Target, the outer membrane lipoprotein carrier protein LolA from Gammaproteobacteria: MAALSLALLAMSLAKPAPCGQFEQQKMLPGLSKPLVSPGRYGLRDGALVWHSLSPFESTLIIKGSGLYQQLPGQEPVQLASADNPLVASLASLLPAVIQGDQAALETHFVVSQEAAGLRLVPKDALLKAALEAIDVEGQPPALIRMLEPQGGQTLIQLTPGTCQ

Starting binder, a nanobody of 121 residues: EVQLVESGGGTVQPGGSLRLSCEVSGTTLYEIQMGWDRQAPGKQRELVATIDTDGIIRYADSVKGRFAISRDKDKNTVYLEMNNLKPEDTAVYYCDVILYDEEGGTVHESWGQGTQVTVSS

Co-folded model of the target and the binder:
Amino acid sequence: MAALSLALLAMSLAKPAPCGQFEQQKMLPGLSKPLVSPGRYGLRDGALVWHSLSPFESTLIIKGSGLYQQLPGQEPVQLASADNPLVASLASLLPAVIQGDQAALETHFVVSQEAAGLRLVPKDALLKAALEAIDVEGQPPALIRMLEPQGGQTLIQLTPGTCQ
Amino acid sequence: EVQLVESGGGTVQPGGSLRLSCEVSGTTLYEIQMGWDRQAPGKQRELVATIDTDGIIRYADSVKGRFAISRDKDKNTVYLEMNNLKPEDTAVYYCDVILYDEEGGTVHESWGQGTQVTVSS
């Protein structure tokens, strides 16, 4: 009985790795419509690899407290304290959202349950000036909406898949 | 200075077809997205189609399956093939480009002057 149950579990479950595709939509100053940035992501060996395909191909690597950028044909370069608070915020929370790590999220955010999912509100006063809230929808996460105090938004759609 | 020159508009009966062209010149900035907006009388300007540097295409729901966007990088030209045209497609169609200024790290959006498409029996 136990051996059969174990075999059925092993045979029936190829659990999705925390990998997939993303599509980011960001409204930038001077644009009438969102800039769409598609890509692929994967979480391996404690590092999130966030590979953007456009407008310029680049890879963000988030490992521990380190944030690195790799351009095609180049060695990874550590980004000293991210110059864009929104980018830094996204980099610090993406691994936690993708992993479903609520304790990691609660380090920097007040996490509340909403009708559509989770709402994250920054604890740090400096981040509050740039980021009103983050909404995470779906199980597993499928939509991340970052809200700015003056009405700006960044949407990230995640499509879970196999690691490639 | 960037120049966007649209052509190919006109009057057509319902069910007809038109092909719009937009040639982009006068810039050395990186063209990260090209596309088409339209504005019908009394309505807000709306997105019709976009194509980015990776060839990723987006359409408004109202035109999916009828319109096809493409580009020719050698001619720096974006096209919109419009098939099975309907009276509600009547509008001024604007070419749209999003440019990246690497030195400033900024993006800029430019539109053409527009070309009229009229669908009437």

The site on LolA comprises a loop and strand running from Leu28 to Pro38, plus a loop bearing Ser54, Pro55 and Phe56. Target Lys33 forms salt bridges with the binder's framework Asp37 and with Asp96 and Glu109 of CDR3. The binder's CDR1 lies against target Phe56, while CDR2 reaches target Val36, Pro38 and Ser54. Numbering is sequential along each chain and follows no antibody scheme.

All structures and binding effects here are computed, not measured.

## Variant 1: position 56

The swap p.Ile56Trp in CDR2 leaves predicted affinity about the same. Isoleucine rests on target Pro38, and the larger tryptophan keeps that contact while reaching target Leu53 and Ser54. Elsewhere, binder Tyr100 loses touch with target Phe56, which may offset the gain. The starting design remains the running best.

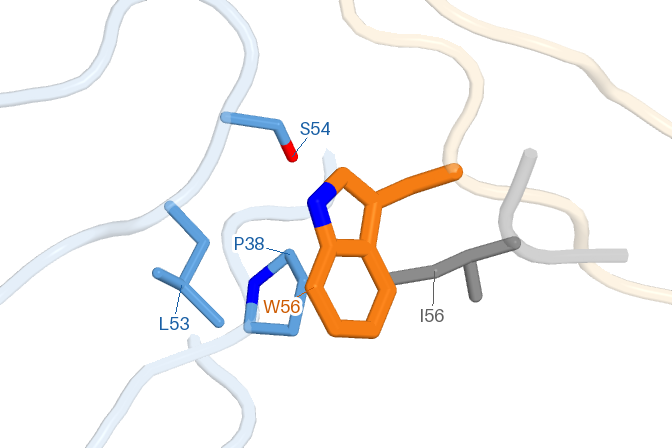
Close-up of p.Ile56Trp, with the old side chain gray, the new one orange, and target Pro38, Leu53 and Ser54 blue. The close-ups each come from a single predicted structure, whose polar contacts are dashed; the text goes by what most predictions agree on, which may be fewer bonds.

## Variant 2: position 32

With p.Ile32Phe in CDR1, predicted affinity holds steady. Either side chain sits against target Leu35, Pro55 and Phe56, and binder Thr50 picks up a contact with target Lys33. This hydrophobic patch seems to accept a ring as readily as a branched chain, and Ile32 stays.

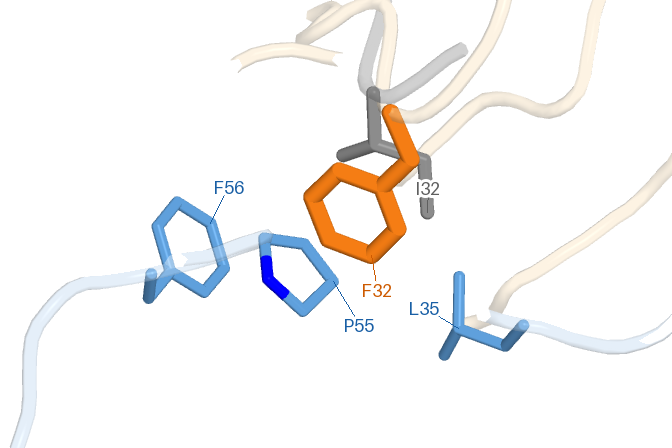
The p.Ile32Phe swap beside target Leu35, Pro55 and Phe56.

## Variant 3: position 58

The CDR2 swap p.Arg58Tyr makes predicted affinity fall. Arginine forms a salt bridge with target Glu23 and leans on target Val36. The variant cannot be placed reliably, so its contacts offer no explanation, though a rigid ring may fit poorly here.

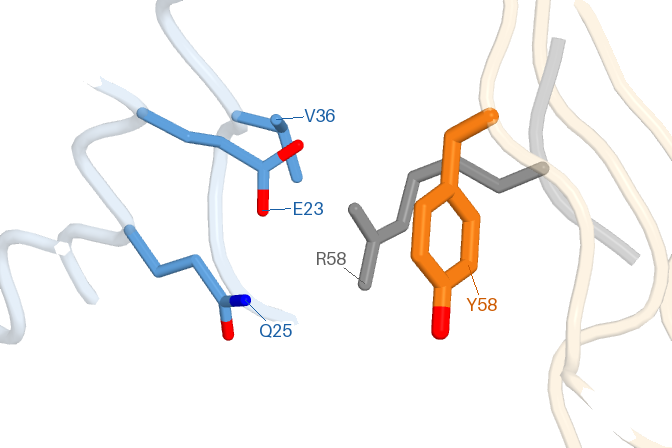
The p.Arg58Tyr swap with target Glu23, Gln25 and Val36.

## Variant 4: position 109

After p.Glu109Gln in CDR3, predicted affinity falls. Glutamate hydrogen-bonds to the backbone and side chain of target Ser32 and pairs with target Lys33. The new contacts are uncertain, but glutamine has nearly the same shape without the charge, which suggests that the charge matters.

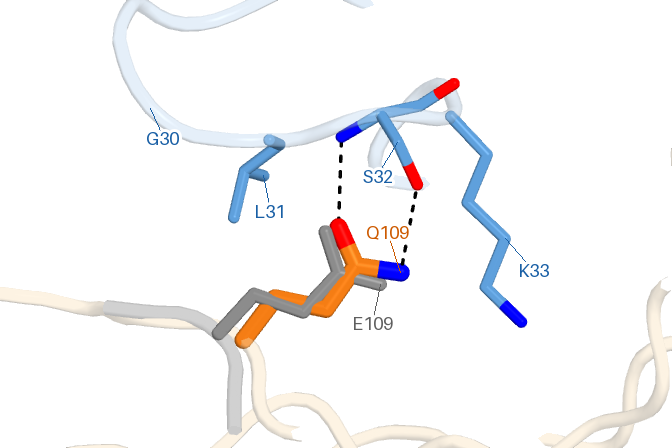
The p.Glu109Gln swap with target Gly30, Leu31, Ser32 and Lys33.

## Variant 5: position 98

Introducing p.Ile98Thr in CDR3 lowers predicted affinity. Isoleucine makes a hydrophobic contact with target Leu31, and no dependable pose emerges for its replacement. Being smaller and polar, threonine is plausibly a poorer partner for leucine.

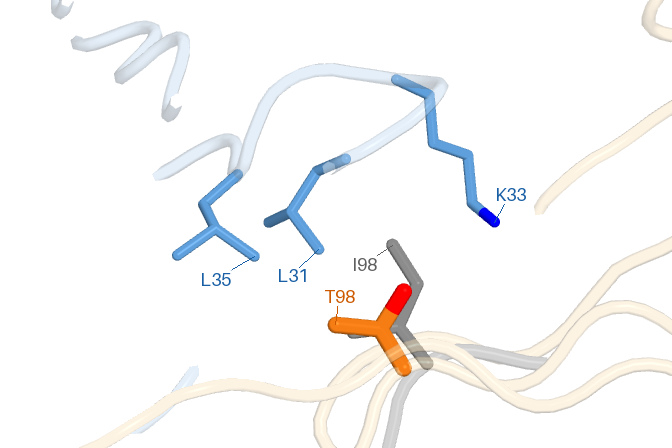
The p.Ile98Thr swap near target Leu31, Lys33 and Leu35.

## Variant 6: position 30

The CDR1 swap p.Tyr30Phe has no clear effect on predicted affinity. Both rings lie against target Phe56, so the tyrosine hydroxyl appears dispensable in this setting. The swap is not kept.

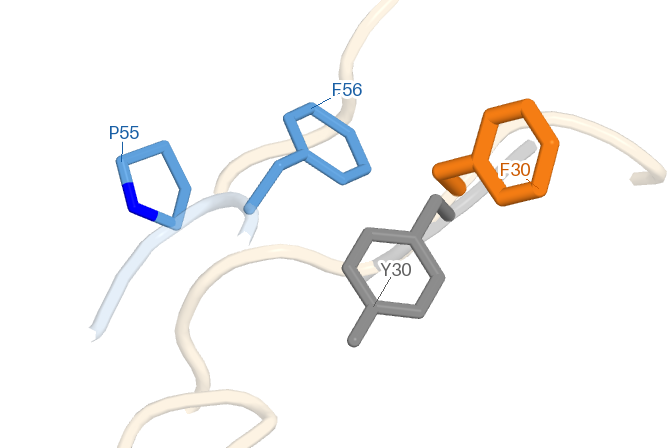
The p.Tyr30Phe swap beside target Pro55 and Phe56.

## Variant 7: positions 98 and 100

Combining p.Ile98Trp and p.Tyr100Arg makes predicted affinity fall sharply. In the running best, these CDR3 residues cover target Leu31 and Phe56, respectively. The variant has no trustworthy pose. Excess bulk at 98 or a charge beside a hydrophobic ring could be responsible, but the effects cannot be separated.

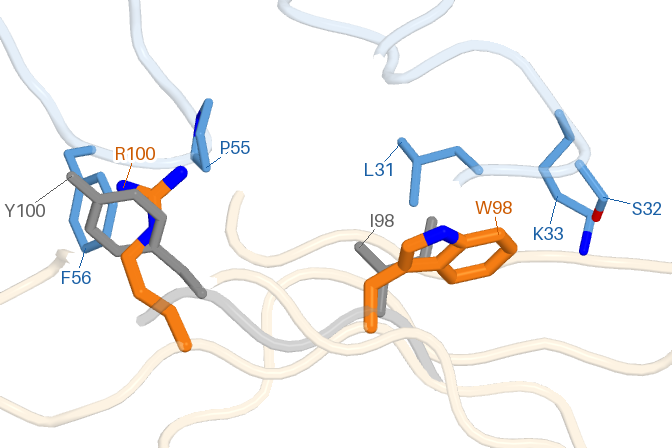
The p.Ile98Trp and p.Tyr100Arg swaps, overlaid on the earlier pose, with target Leu31, Lys33 and Phe56.

## Variant 8: position 58

With p.Arg58Ile, predicted affinity is essentially unchanged. Isoleucine gives up the salt bridge to target Glu23 but keeps target Val36 and adds Gln25. Binder Gln33 gains hydrogen bonds to the target backbone at Pro34 and Val36, binder Ile56 meets target Glu23, and binder Trp111 leaves target Ser32. The salt bridge thus seems replaceable, so lost charge alone is unlikely to explain the tyrosine result. Arg58 stays.

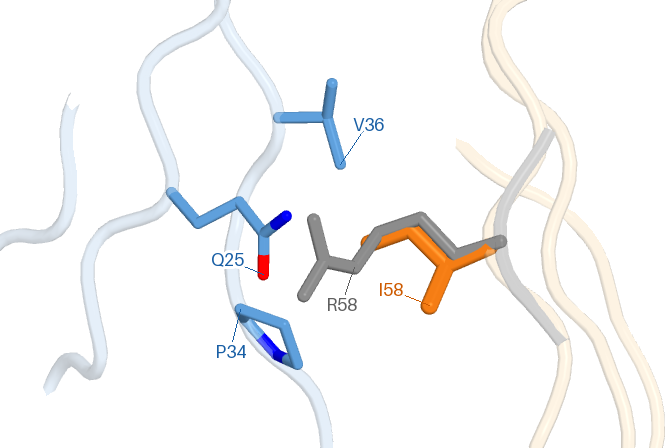
The p.Arg58Ile swap, with the old binder overlaid on the new pose, near target Gln25, Pro34 and Val36.

## Variant 9: positions 58 and 109

Pairing p.Arg58Ser with p.Glu109Gln sends predicted affinity steeply down. The swaps remove the charges that pair with target Glu23 and Lys33, and the resulting binding mode is unresolved. The fall exceeds that for p.Glu109Gln alone, suggesting an added cost from serine, perhaps because it is too short to cover target Val36.

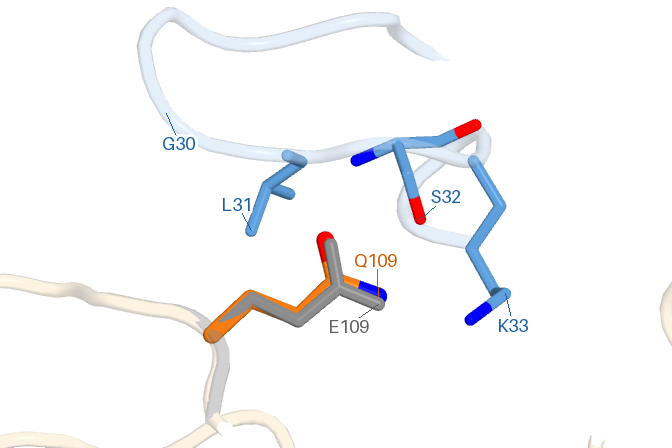
The p.Glu109Gln swap, overlaid on the earlier pose, with target Gly30 through Lys33.

## Variant 10: positions 30 and 109

This variant carries p.Tyr30Gly and p.Glu109Arg, and its predicted affinity falls far below the running best. Glycine removes the ring that meets target Phe56, while arginine puts a positive charge where an acid faced target Lys33. Either could hurt, and there is no reliable structure to consult.

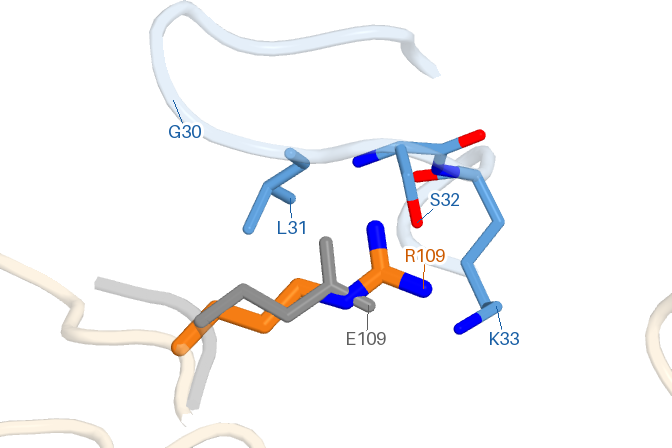
The p.Glu109Arg swap, overlaid on the earlier pose, with target Gly30 through Lys33.

## Variant 11: position 33

After p.Gln33Met in CDR1, predicted affinity rises. Both side chains only graze target Lys33, so the direct contacts do not explain the gain. Binder Tyr30, however, now touches target Pro55 and hydrogen-bonds to its backbone, hinting at an indirect effect on how CDR1 sits. This variant becomes the running best, and Met33 is carried forward.

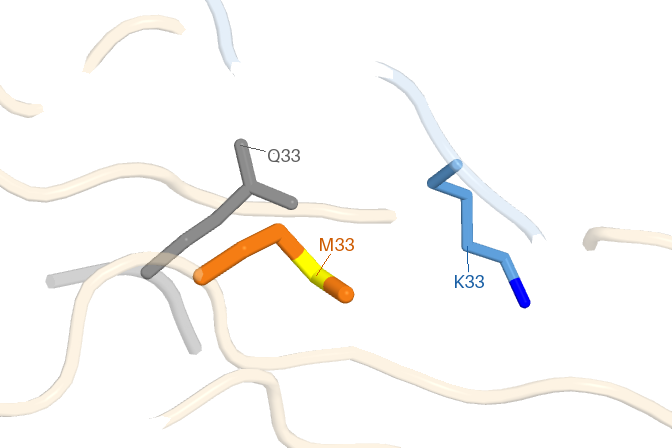
The p.Gln33Met swap beside target Lys33.

## Variant 12: positions 30 and 96

Together, p.Tyr30Arg and p.Asp96Asn lower predicted affinity. Binder Arg30 keeps the hydrogen bond to target Pro55 and the contact with Phe56, but no longer nestles against the proline. Binder Asn96 offers target Lys33 a hydrogen bond in place of a salt bridge, and binder Ile98 loses target Leu31. Weaker charge pairing is a plausible cause, though neither swap is tested alone.

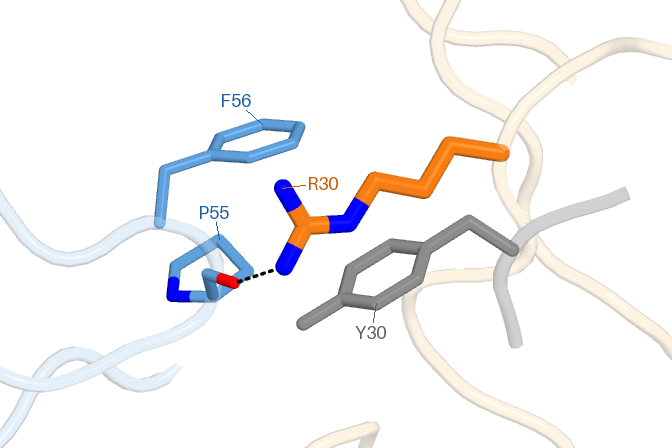
The p.Tyr30Arg swap with target Pro55 and Phe56.

## Variant 13: positions 54 and 109

With p.Asp54Leu and p.Glu109Leu, predicted affinity falls heavily. In the running best, binder Asp54 hydrogen-bonds to target Ser54, and binder Glu109 engages target Ser32 and Lys33. The variant's placement is uncertain, but leucine side chains can supply none of those polar bonds.

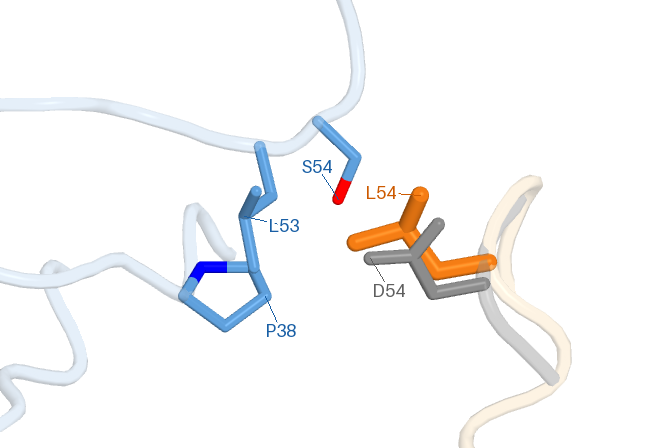
The p.Asp54Leu swap, overlaid on the earlier pose, with target Pro38, Leu53 and Ser54.

## Variant 14: positions 98 and 109

The swaps p.Ile98Val and p.Glu109Ile bring a large fall in predicted affinity. Valine shortens a side chain that touches target Leu31 and Lys33, and isoleucine removes the acid serving target Ser32 and Lys33. No convincing pose results. Earlier variants make position 109 the likelier cause, but valine may contribute.

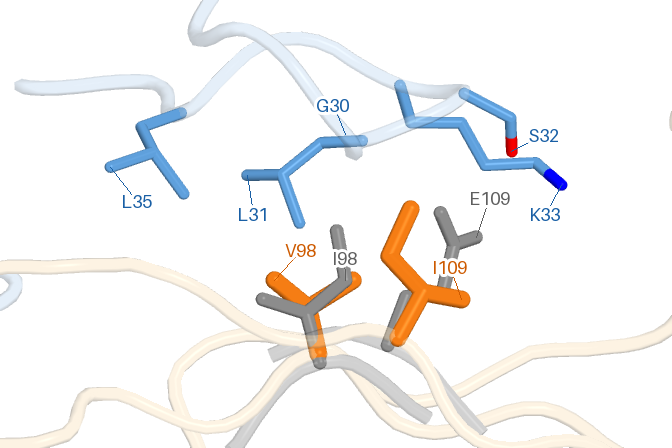
The p.Ile98Val and p.Glu109Ile swaps, overlaid on the earlier pose, with target Leu31, Ser32, Lys33 and Leu35.

## Variant 15: positions 53 and 54

Combining p.Thr53Ser and p.Asp54Gly in CDR2 makes predicted affinity rise. Where threonine only brushes target Pro55, serine hydrogen-bonds to its backbone. Glycine surrenders the aspartate's hydrogen bond to target Ser54, but binder Asp52 takes up that role. Binder Ile32 regains target Leu35, while binder Tyr30 loses its hold on target Pro55. Smaller residues may let the loop settle more comfortably, although neither swap can be credited alone. Both join Met33 in the running best.

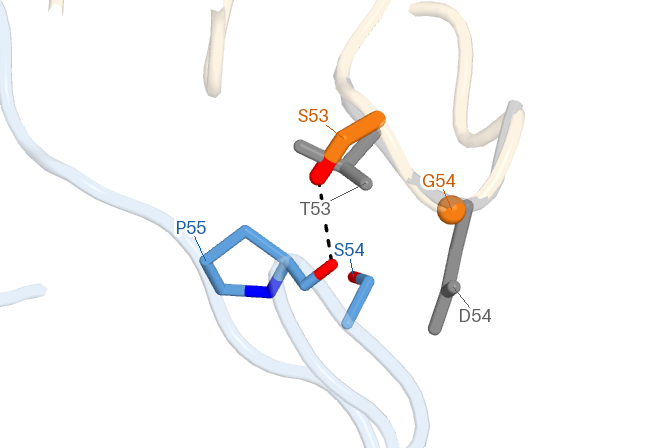
The p.Thr53Ser and p.Asp54Gly swaps, with the old binder overlaid on the new pose, near target Ser54 and Pro55.

## Variant 16: positions 96 and 100

When p.Asp96Tyr accompanies p.Tyr100Ile, predicted affinity falls. Binder Tyr96 lies against target Lys33 without a salt bridge, and binder Ile100 fails to maintain the contact with target Phe56. Binder Leu47 and Thr50 also leave target Lys33, and binder Ile56 leaves target Pro38. New contacts, including binder Val107 with target Leu28 and binder Trp111 with target Lys33, apparently do not compensate. The result again fits a preference for an acid at 96, without isolating it.

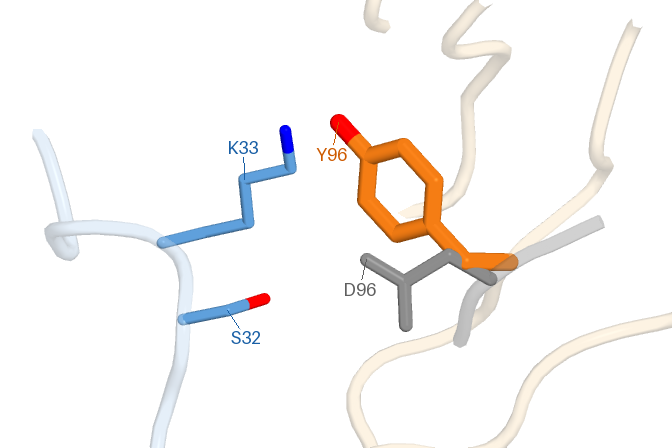
The p.Asp96Tyr swap beside target Ser32 and Lys33.

## Variant 17: positions 52 and 100

The pair p.Asp52Glu and p.Tyr100Gly leaves predicted affinity roughly level. Binder Glu52 trades a hydrogen bond to target Ser54 for contact with Val36, and binder Gly100 scarcely reaches target Phe56. Binder Ile32 and Ser53 lose contacts too, but binder Glu102 now meets target Phe56, and binder Ile98 and Val107 gain target Lys33 and Leu35, respectively. Gains and losses may cancel, and neither swap is kept.

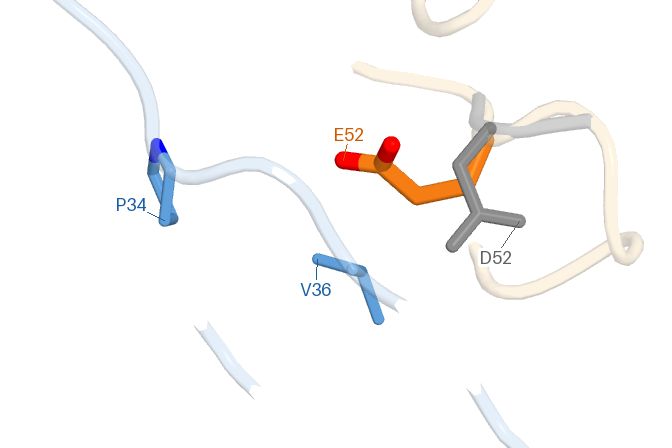
The p.Asp52Glu swap, with the old binder overlaid on the new pose, near target Pro34 and Val36.

## Variant 18: position 56

With p.Ile56Leu, predicted affinity rises. Leucine retains the contact with target Pro38 and extends to Val36. Nearby, binder Asp52 comes against target Pro55, and binder Gly54 forms a backbone-to-backbone hydrogen bond with that proline. Since tryptophan brought no gain in the starting design, shape may matter more than size here. The swap enters the running best.

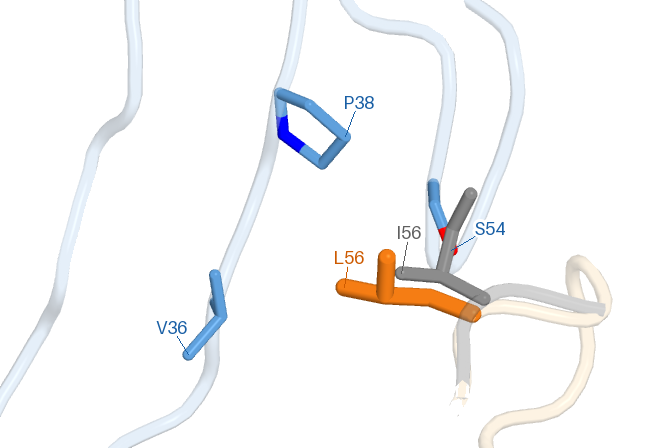
The p.Ile56Leu swap with target Val36, Pro38 and Ser54.

## What the predictions favor

The best design overall: EVQLVESGGGTVQPGGSLRLSCEVSGTTLYEIMMGWDRQAPGKQRELVATIDSGGLIRYADSVKGRFAISRDKDKNTVYLEMNNLKPEDTAVYYCDVILYDEEGGTVHESWGQGTQVTVSS

It carries p.Gln33Met, p.Thr53Ser, p.Asp54Gly and p.Ile56Leu. Its predicted affinity is far above that of the starting design, though confidence in the modelled interface is only moderate.

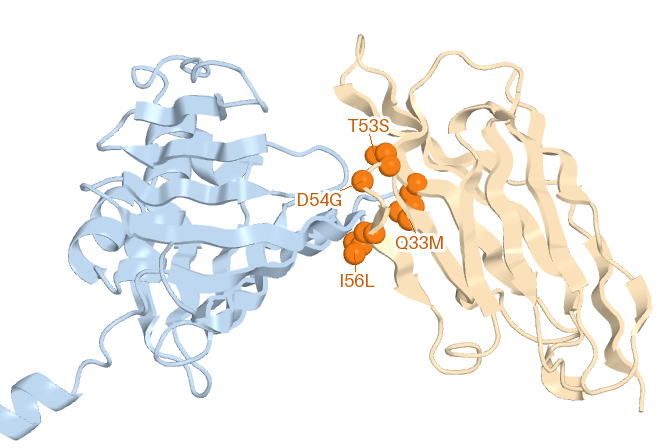
The final complex, with the target pale blue, the binder pale orange and the changed side chains as orange spheres.

The predictions favor a binder that surrounds target Lys33 with the acids Asp37, Asp96 and Glu109, and lines its side chain with Met33, Leu47 and Thr50. Binder Glu109, which also holds target Ser32, has the strongest support, because even glutamine lowers predicted affinity. The evidence for binder Asp96 comes only from paired swaps, and Asp37 is untested.

Around this charged center, the predictions favor hydrophobic side chains: binder Ile98 and Val107 against target Leu31, an aromatic ring at 30 and isoleucine or phenylalanine at 32 against target Phe56, and leucine at 56 across target Val36 and Pro38. The small binder pair Ser53 and Gly54 suits the backbone of target Pro55. Binder position 58 accepts arginine or isoleucine, both of which reach target Val36, and binder Tyr100 appears dispensable in at least one setting.

The changes to avoid, as far as these predictions go, are removing the acid at binder position 109 or 96, placing threonine at 98 or tyrosine at 58, and combining tryptophan at 98 with arginine at 100.